# Editing a minibinder against a YbjN domain-containing protein

The target is a YbjN domain-containing protein from Myxococcales: MGQLFDALERYFEDDDWHSERRDETTLEFRVDYGEGREWGCLALAIEDAEQFLFYSVLLERAPEDRRAELGEFVIRANYGLQVGNFELDLDDGEVRFKTSIDVEGTSLDHQLWRNLVDLNLMMMGVYYDGLMAVIGGDKTAAEAIAAIESRETSDA

The starting minibinder is: NNPSVARYLRIYPFKGFYYLVFRLKDGNKVAQVEFQKAEGYLDEIEEVKRRIAELDEERLRELHERIFRGELKGLSSREKIEYIRRFLDR

Co-folded model of the target and the binder:
């Protein structure tokens, strides 16, 4: 096991995440936001690149006939994000949100680790219902994005 | 000192919203509350966050469970702030 993976494992232990080692580079766990919103998480250390990656991975893969629409959703959601991005694998329908950092010549302290993880989880939580609506065929990409990003305070 | 929650220190502004997020140490369950941005709301949400940070473990677990199981679902942002304040005032 590498030096970066040891630091990664220490962070998740210190922050009390219930995780399991997938292999010598990767921790995995599930997160639950309630109301049926649950997804998988992967935390990776890439030793030779000196990089950490964190993924929130949607448990449900997009059916082939929904991938083009979900691609539009992902493009719309990603435009203007300050940190991280969604990814869609057009070959198998996997959807995930990625945050990552290059730590060459440095290390991450606890707060920077938390920032890398927490922002990722928050973004998946914000867009989760939209992702599921597009996968299920209930909304177009534009409708789903509008429902997430353009809600008004009409009852002020 | 709050040994049960490592993460509710965060209010994220994102687009037209503020998101208050917190998690308890004994699980991978996350409470996340969305508030529409409006004048004065950030100050109110910051005050609520500060008071949540001061709860004892039993009350913190209760608030987390209420949010996690969806008791704030369907409420307006004002109603969410008031719900949490009433909880905190008990």
């Amino acid at each position: 096991m590498g030096q970066l993976f040891d630091a990664l494992e220490r962070y998740f232990e210190d922050d009390d995440w219930h995780s399991e080692r997938r292999d010598e580079t990767t921790l995995e766990f599930r997160v639950d936001y309630g109301e049926g919103r649950e997804w998988g998480c992967l935390a990776l250390a890439i030793e030779d690149a000196e990089q950490f990656l964190f993924y929130s991975v949607l448990l449900e893969r997009a059916p082939e006939d929904r991938r083009a629409e979900l691609g539009e959703f992902v493009i719309r959601a990603n435009y203007g994000l300050q940190v991280g991005n969604f990814e869609l694998d057009l070959d198998d329908g996997e959807v995930r949100f990625k945050t990552s950092i290059d730590v060459e010549g440095t290390s991450l302290d606890h707060q920077l680790w938390r920032n890398l993880v927490d922002l990722n989880l928050m973004m998946m939580g914000v867009y989760y219902d939209g992702l599921m609506a597009v996968i299920g065929g209930d909304k177009t990409a534009a409708e789903a994005i509008a429902a997430i990003e353009s809600r008004e305070t009409s009852d002020a | 000192n709050n040994p049960s929650v490592a993460r509710y220190l965060r209010i994220y502004p994102f687009k037209g919203f503020y998101y208050l997020v917190f998690r308890l140490k004994d699980g991978n369950k996350v409470a996340q509350v969305e508030f529409q941005k409006a004048e004065g709301y950030l100050d109110e949400i910051e005050e609520v966050k500060r008071r949540i940070a001061e709860l004892d473990e039993e009350r913190l677990r209760e608030l987390h469970e209420r949010i996690f199981r969806g008791e704030l679902k369907g409420l307006s942002s004002r109603e969410k702030i008031e719900y949490i304040r009433r909880f905190l005032d008990r």

All structures and outcomes here come from computer predictions, not measurements.

## The binder's strands and the loop around N28

The first round makes the edits R7F/Y12F/K25S/N28T. The binder's R7 grazes the target's D15 and R114, Y12 lies against L119 and M122, and K25 against D16. Its N28 rests on W17 and H18 and hydrogen bonds to the target's backbone at H18, R30 and D32. Against the starting design, these edits are predicted to leave a far poorer binder. F7 bonds to R114 through its backbone and F12 adds M123, but S25 hardly reaches the target and T28 keeps only the D32 bond. The weakened loop is a plausible cause.

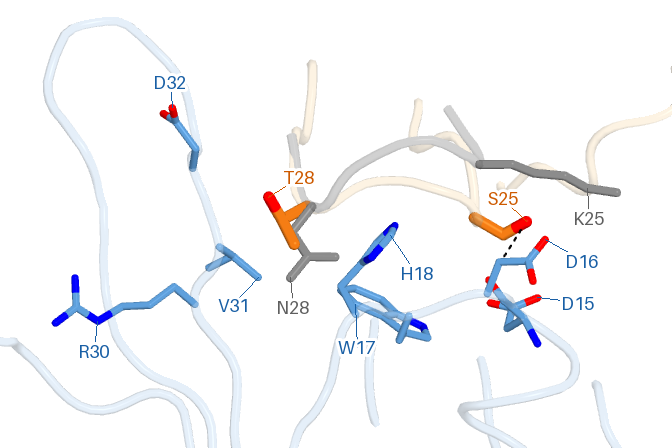
N28T and K25S near the target's D16, W17 and H18, with old side chains gray, new ones orange and target residues blue. Here and below, any dashes link polar atoms that lie close in one sampled model; the text follows the consensus of the predictions, so the two can differ.

Next comes Q32P, where the binder's glutamine touches the target's Y33 and M122. Binding rises, per the model, and this becomes the running best. Proline keeps only Y33, so added contact is not the explanation; its ring may stiffen the start of the third strand.

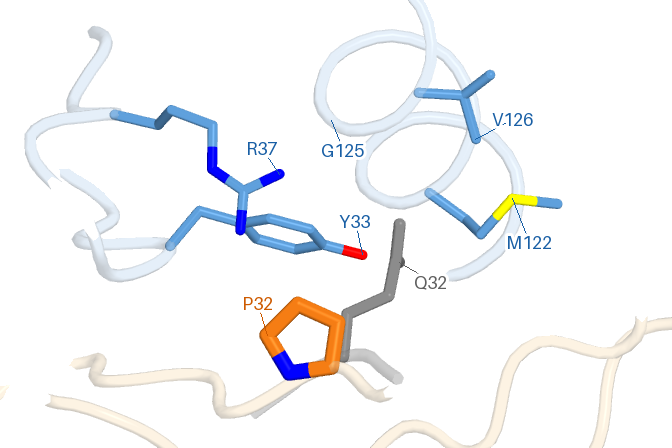
Q32P near the target's Y33 and M122.

Q36D replaces a glutamine that hydrogen bonds to the target's S154 backbone. Predicted binding afterward is weaker. Aspartate finds no lasting partner, and the salt bridge from the binder's E34 to R151 disappears. A negative charge may sit poorly near the target's acidic tail.

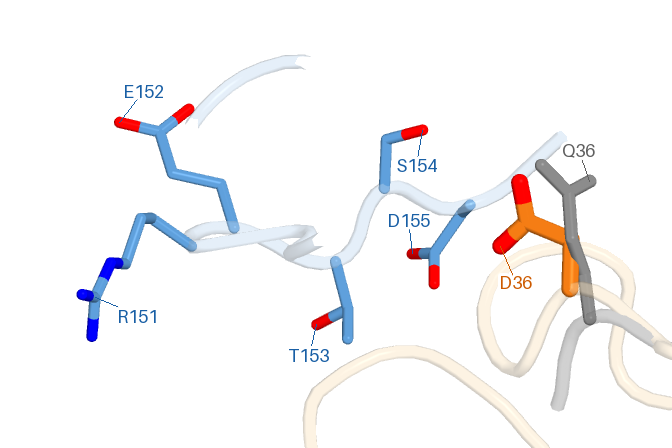
Q36D beside the target's R151 through D155.

The following round tries K15R/P32F/Q36D/Y41F. The old residues meet the target's E149, Y33, S154 and D155, respectively. The binder is predicted to be about as good as the running best, which stays. In a shifted pose, R15 forms a salt bridge with E149 and F32 spreads over Y33, M122, G125 and V126, while D36 and F41 lose touch. Gains and losses may cancel.

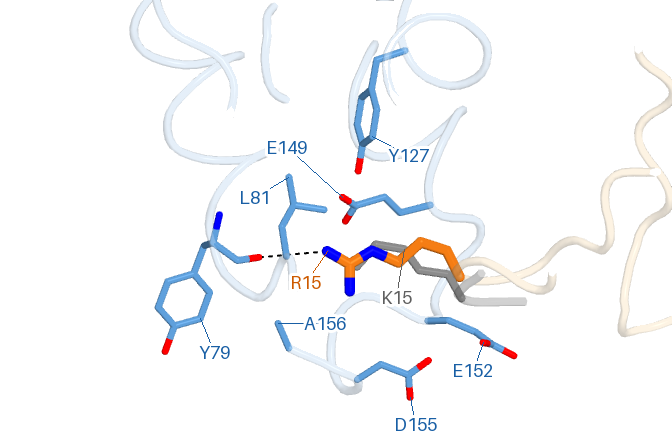
K15R near the target's Y79 and E149.

K29F changes a binder lysine that only brushes the target's D32. Modelled binding drops. Phenylalanine settles against D32, perhaps a poor match of an oily ring with an acid.

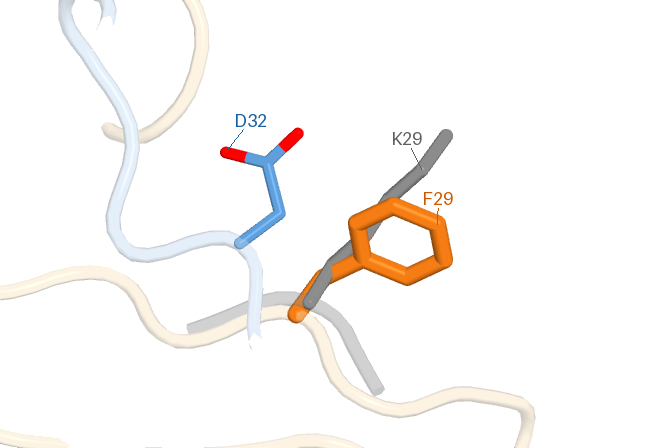
K29F beside the target's D32.

N28A shortens the binder asparagine that holds the target's W17, H18 and R30. Binding is expected to be weaker. Only the backbone bond to D32 survives, and the neighboring K25 leaves D16. This lone edit suggests that the asparagine side chain anchors the loop.

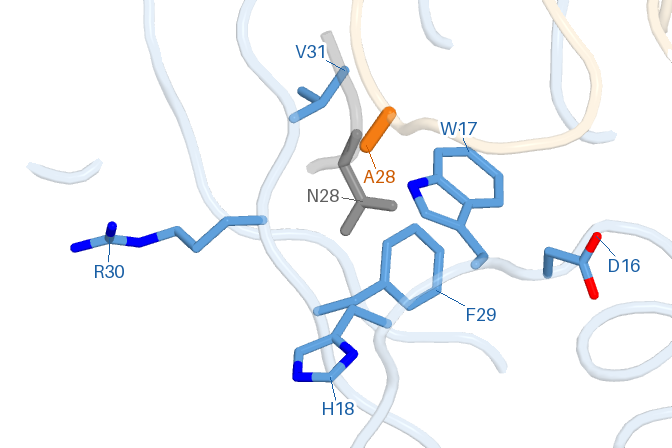
N28A near the target's W17, H18 and R30.

R23K/K25A/N28D/K29I reworks the same region. Besides the N28 contacts, the binder's R23 and K25 form salt bridges with the target's D15 and D16, and K29 skims D32. The prediction is a poorer binder than the running best. The pose moves: K23 pairs with D118 and I29 reaches W17, Y33 and L121, but A25 scarcely meets D16 and D28 disengages. Aspartate lacks asparagine's hydrogen bond donor, which may contribute.

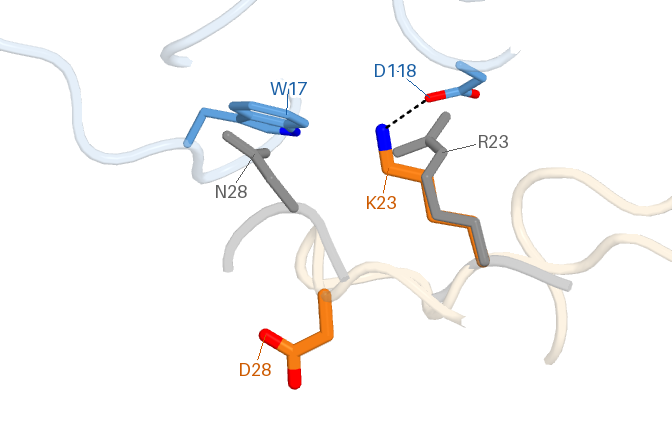
N28D and R23K with the target's W17 and D118, the old binder overlaid on the new pose.

## Around the target's helices and Y33

The next round is K15R/V30A/F68W/R78L. The binder's K15 touches the target's E149, V30 bonds to the D32 backbone and leans on Y33, F68 covers D32 and G34, and R78 grazes D155. Binding falls in the model. R15 and W68 add hydrogen bonds and A30 keeps the same partners, while L78 makes no steady contact and the binder's F14 slips off V126. The contacts offer no clear explanation.

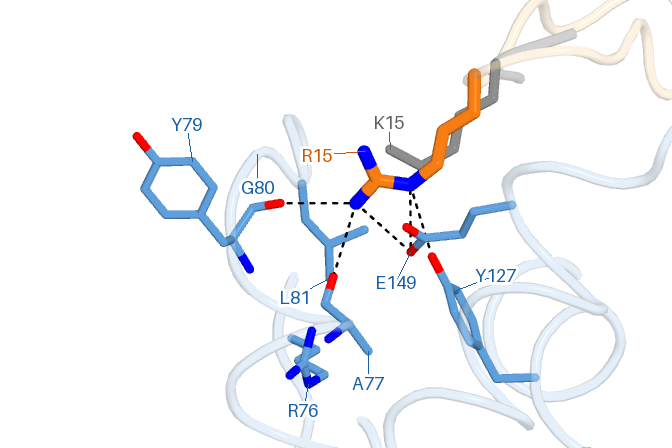
K15R among the target's A77, Y79, Y127 and E149.

In Y8M/Y12F/V30I/Q36N, the binder's Y8 starts against the target's R114 and D118, Y12 against D118, L119 and M122, V30 at D32 and Y33, and Q36 at S154. Computed binding is stronger, and all these edits join the running best. The pose shifts, and I30 extends to V31 and L121. M8 retains D118, F12 retains M122, and N36 lets go. Elsewhere, the binder's R7 and R10 form salt bridges with D16 and D118. Fuller hydrophobic packing at position 30 may help, though no edit is isolated.

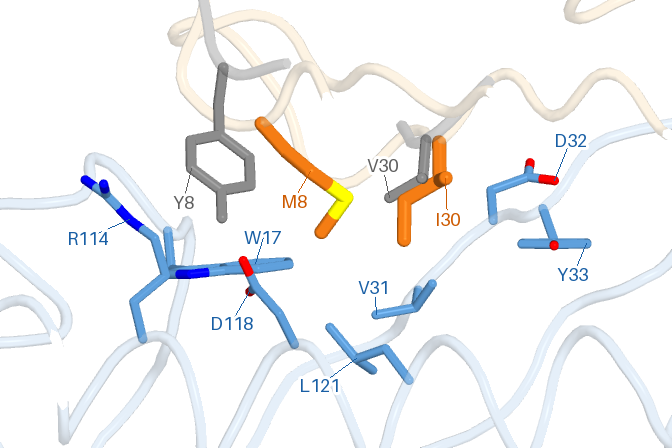
V30I and Y8M near the target's V31, Y33, D118 and L121.

K15R/K25L/D26R/N36D follows. The binder's K15 and K25 rest against the target's E149 and D16, D26 brushes H18, and N36 has no regular partner. This is predicted to make a far poorer binder than the running best. The model cannot place it reliably, so there are no contacts to explain why.

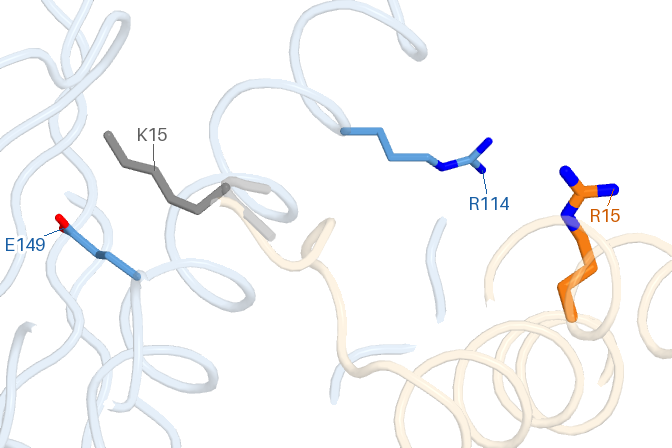
K15R with the target's R114 and E149, the variant overlaid on the earlier design's pose.

Then comes F12V/F14Y/N28R/A38L. The binder's F12 touches the target's M122, and F14 nestles among L81, M123, V126 and Y127. N28 holds W17, H18 and R30, while A38 grazes T153. Binding drops sharply, per the model. V12 keeps M122, Y14 adds a hydrogen bond to Y127, and L38 stays clear. R28 gains a salt bridge with the target's E38 but abandons W17 and H18, again pointing to the loop anchor.

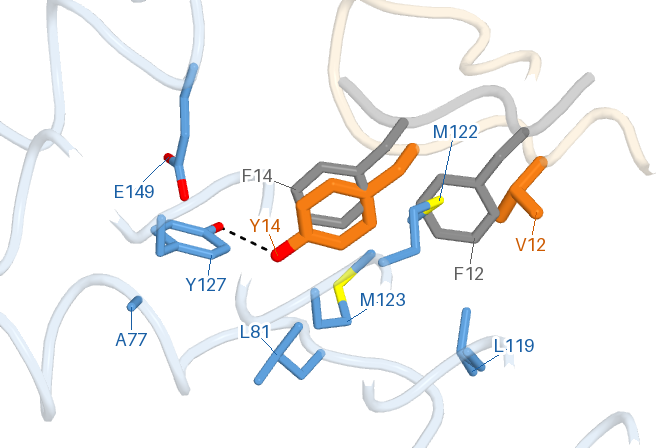
F14Y and F12V near the target's L81, M122, M123 and Y127.

In A6I/F14H/F22M/E39S, only the binder's F14, in that same pocket, starts with steady target contacts. Predicted binding is stronger, and the whole set is carried forward. H14 gives up L81 and V126, keeps M123 and hydrogen bonds to Y127; the other new residues stay off the target. A compact polar ring may suit this spot, but Y14 also made that bond, and the other edits could act through the binder's fold.

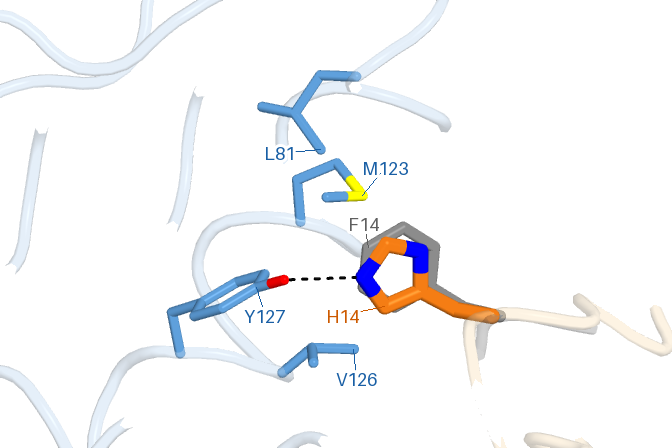
F14H beside the target's L81, M123, V126 and Y127.

## The rim and the loop facing H18

D26G removes a binder side chain that only skims the target's D16 and H18. The binder is predicted to be essentially unchanged, so the running best stays. Glycine is just as peripheral, suggesting that aspartate contributes little.

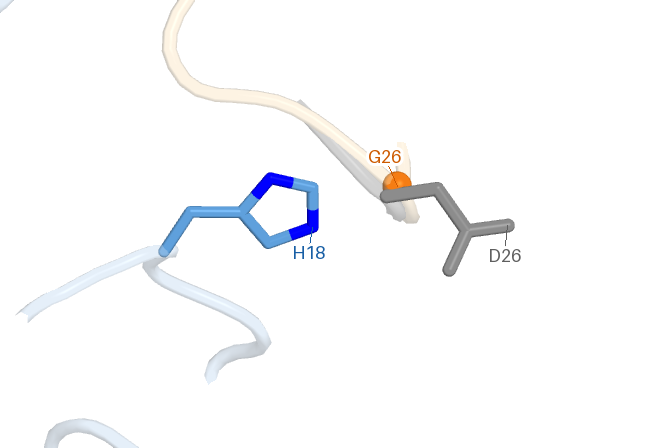
D26G near the target's H18.

Next is F12Y/E34F/N36F/F68L. The binder's F12 lies against the target's L119 and M122, E34 pairs with R151, N36 brushes the tail, and F68 covers D32, Y33 and G34. Modelled binding declines. Y12 keeps the same partners and F36 grazes E152, but F34 loses the salt bridge, and L68 trades its packing for a backbone bond to E35. Either loss could matter.

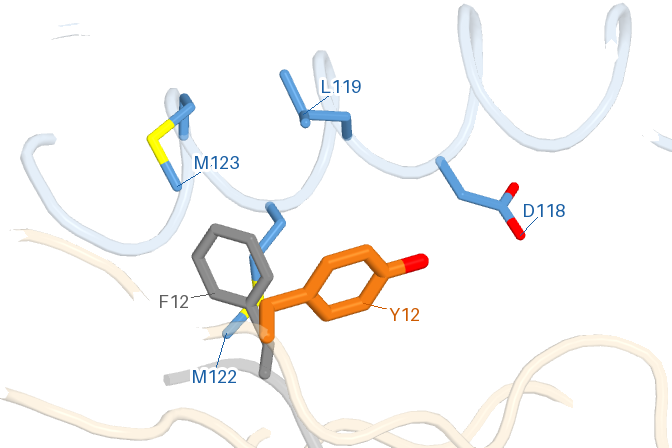
F12Y near the target's L119 and M122.

D26E lengthens the binder's acid at the fringe of the target's D16 and H18. Expected binding is about the same, and the edit is not kept. Glutamate merely brushes H18, consistent with a tolerant position.

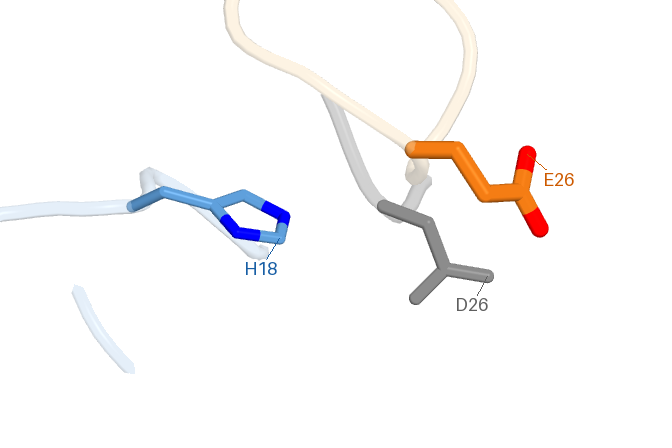
D26E near the target's H18.

N28L replaces the binder's amide at the target's W17, H18 and R30 with a hydrophobic group of similar size. Against the running best, it is predicted to give a poorer binder. Leucine keeps W17 and the D32 backbone bond but cannot hydrogen bond to H18 or R30, so filling the space appears insufficient.

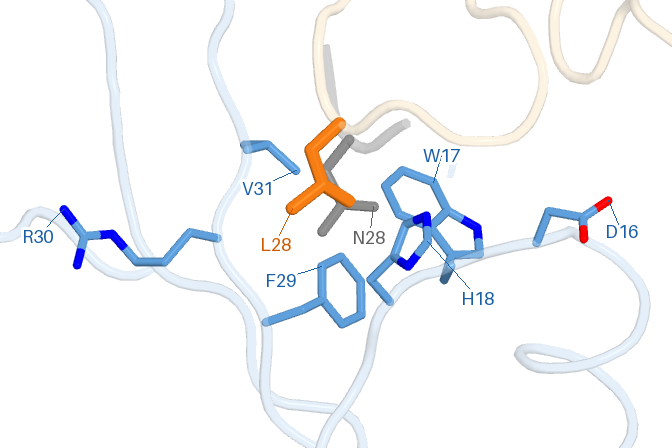
N28L beside the target's W17, H18 and R30.

## What this target wants

The overall best design combines Q32P, Y8M/Y12F/V30I/Q36N and A6I/F14H/F22M/E39S. It is predicted to bind far better than the start, with a confidently modelled interface.

Its sequence is: NNPSVIRMLRIFPHKGFYYLVMRLKDGNKIAPVEFNKASGYLDEIEEVKRRIAELDEERLRELHERIFRGELKGLSSREKIEYIRRFLDR

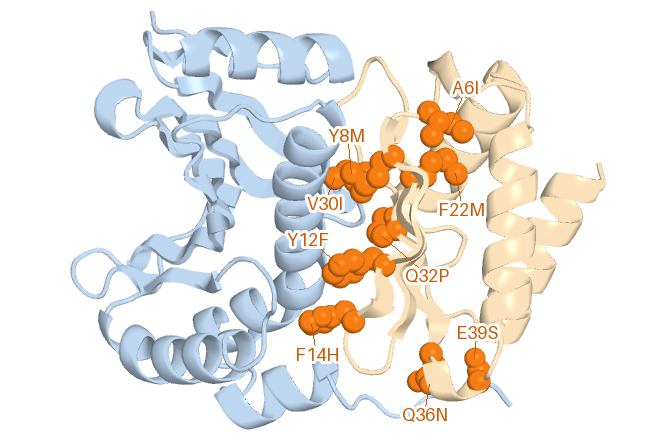
The final complex, with the target pale blue, the binder pale orange and side chains that differ from the start as orange spheres.

The predictions most clearly favor asparagine at binder position 28, bonded to the target's backbone at H18 and R30. Every design that replaced it fared worse. Nearby, they favor proline at 32 against the target's Y33 and, less certainly, isoleucine at 30 reaching V31, Y33 and L121.

Along the target's helices, the favored design sets hydrophobic F12, V21 and Y19 against L119, M122 and V126, with H14 bonded to Y127. Around this core, the binder's R7 and R23 pair with D16 and D15, E34 pairs with R151, and F68 covers D32 through G34. None of these is tested alone.

Binder position 26 appears to tolerate glycine or either acid. The predictions discourage phenylalanine at 29 and aspartate at 36, and no design with arginine at 15 improves on the running best, even where it adds hydrogen bonds.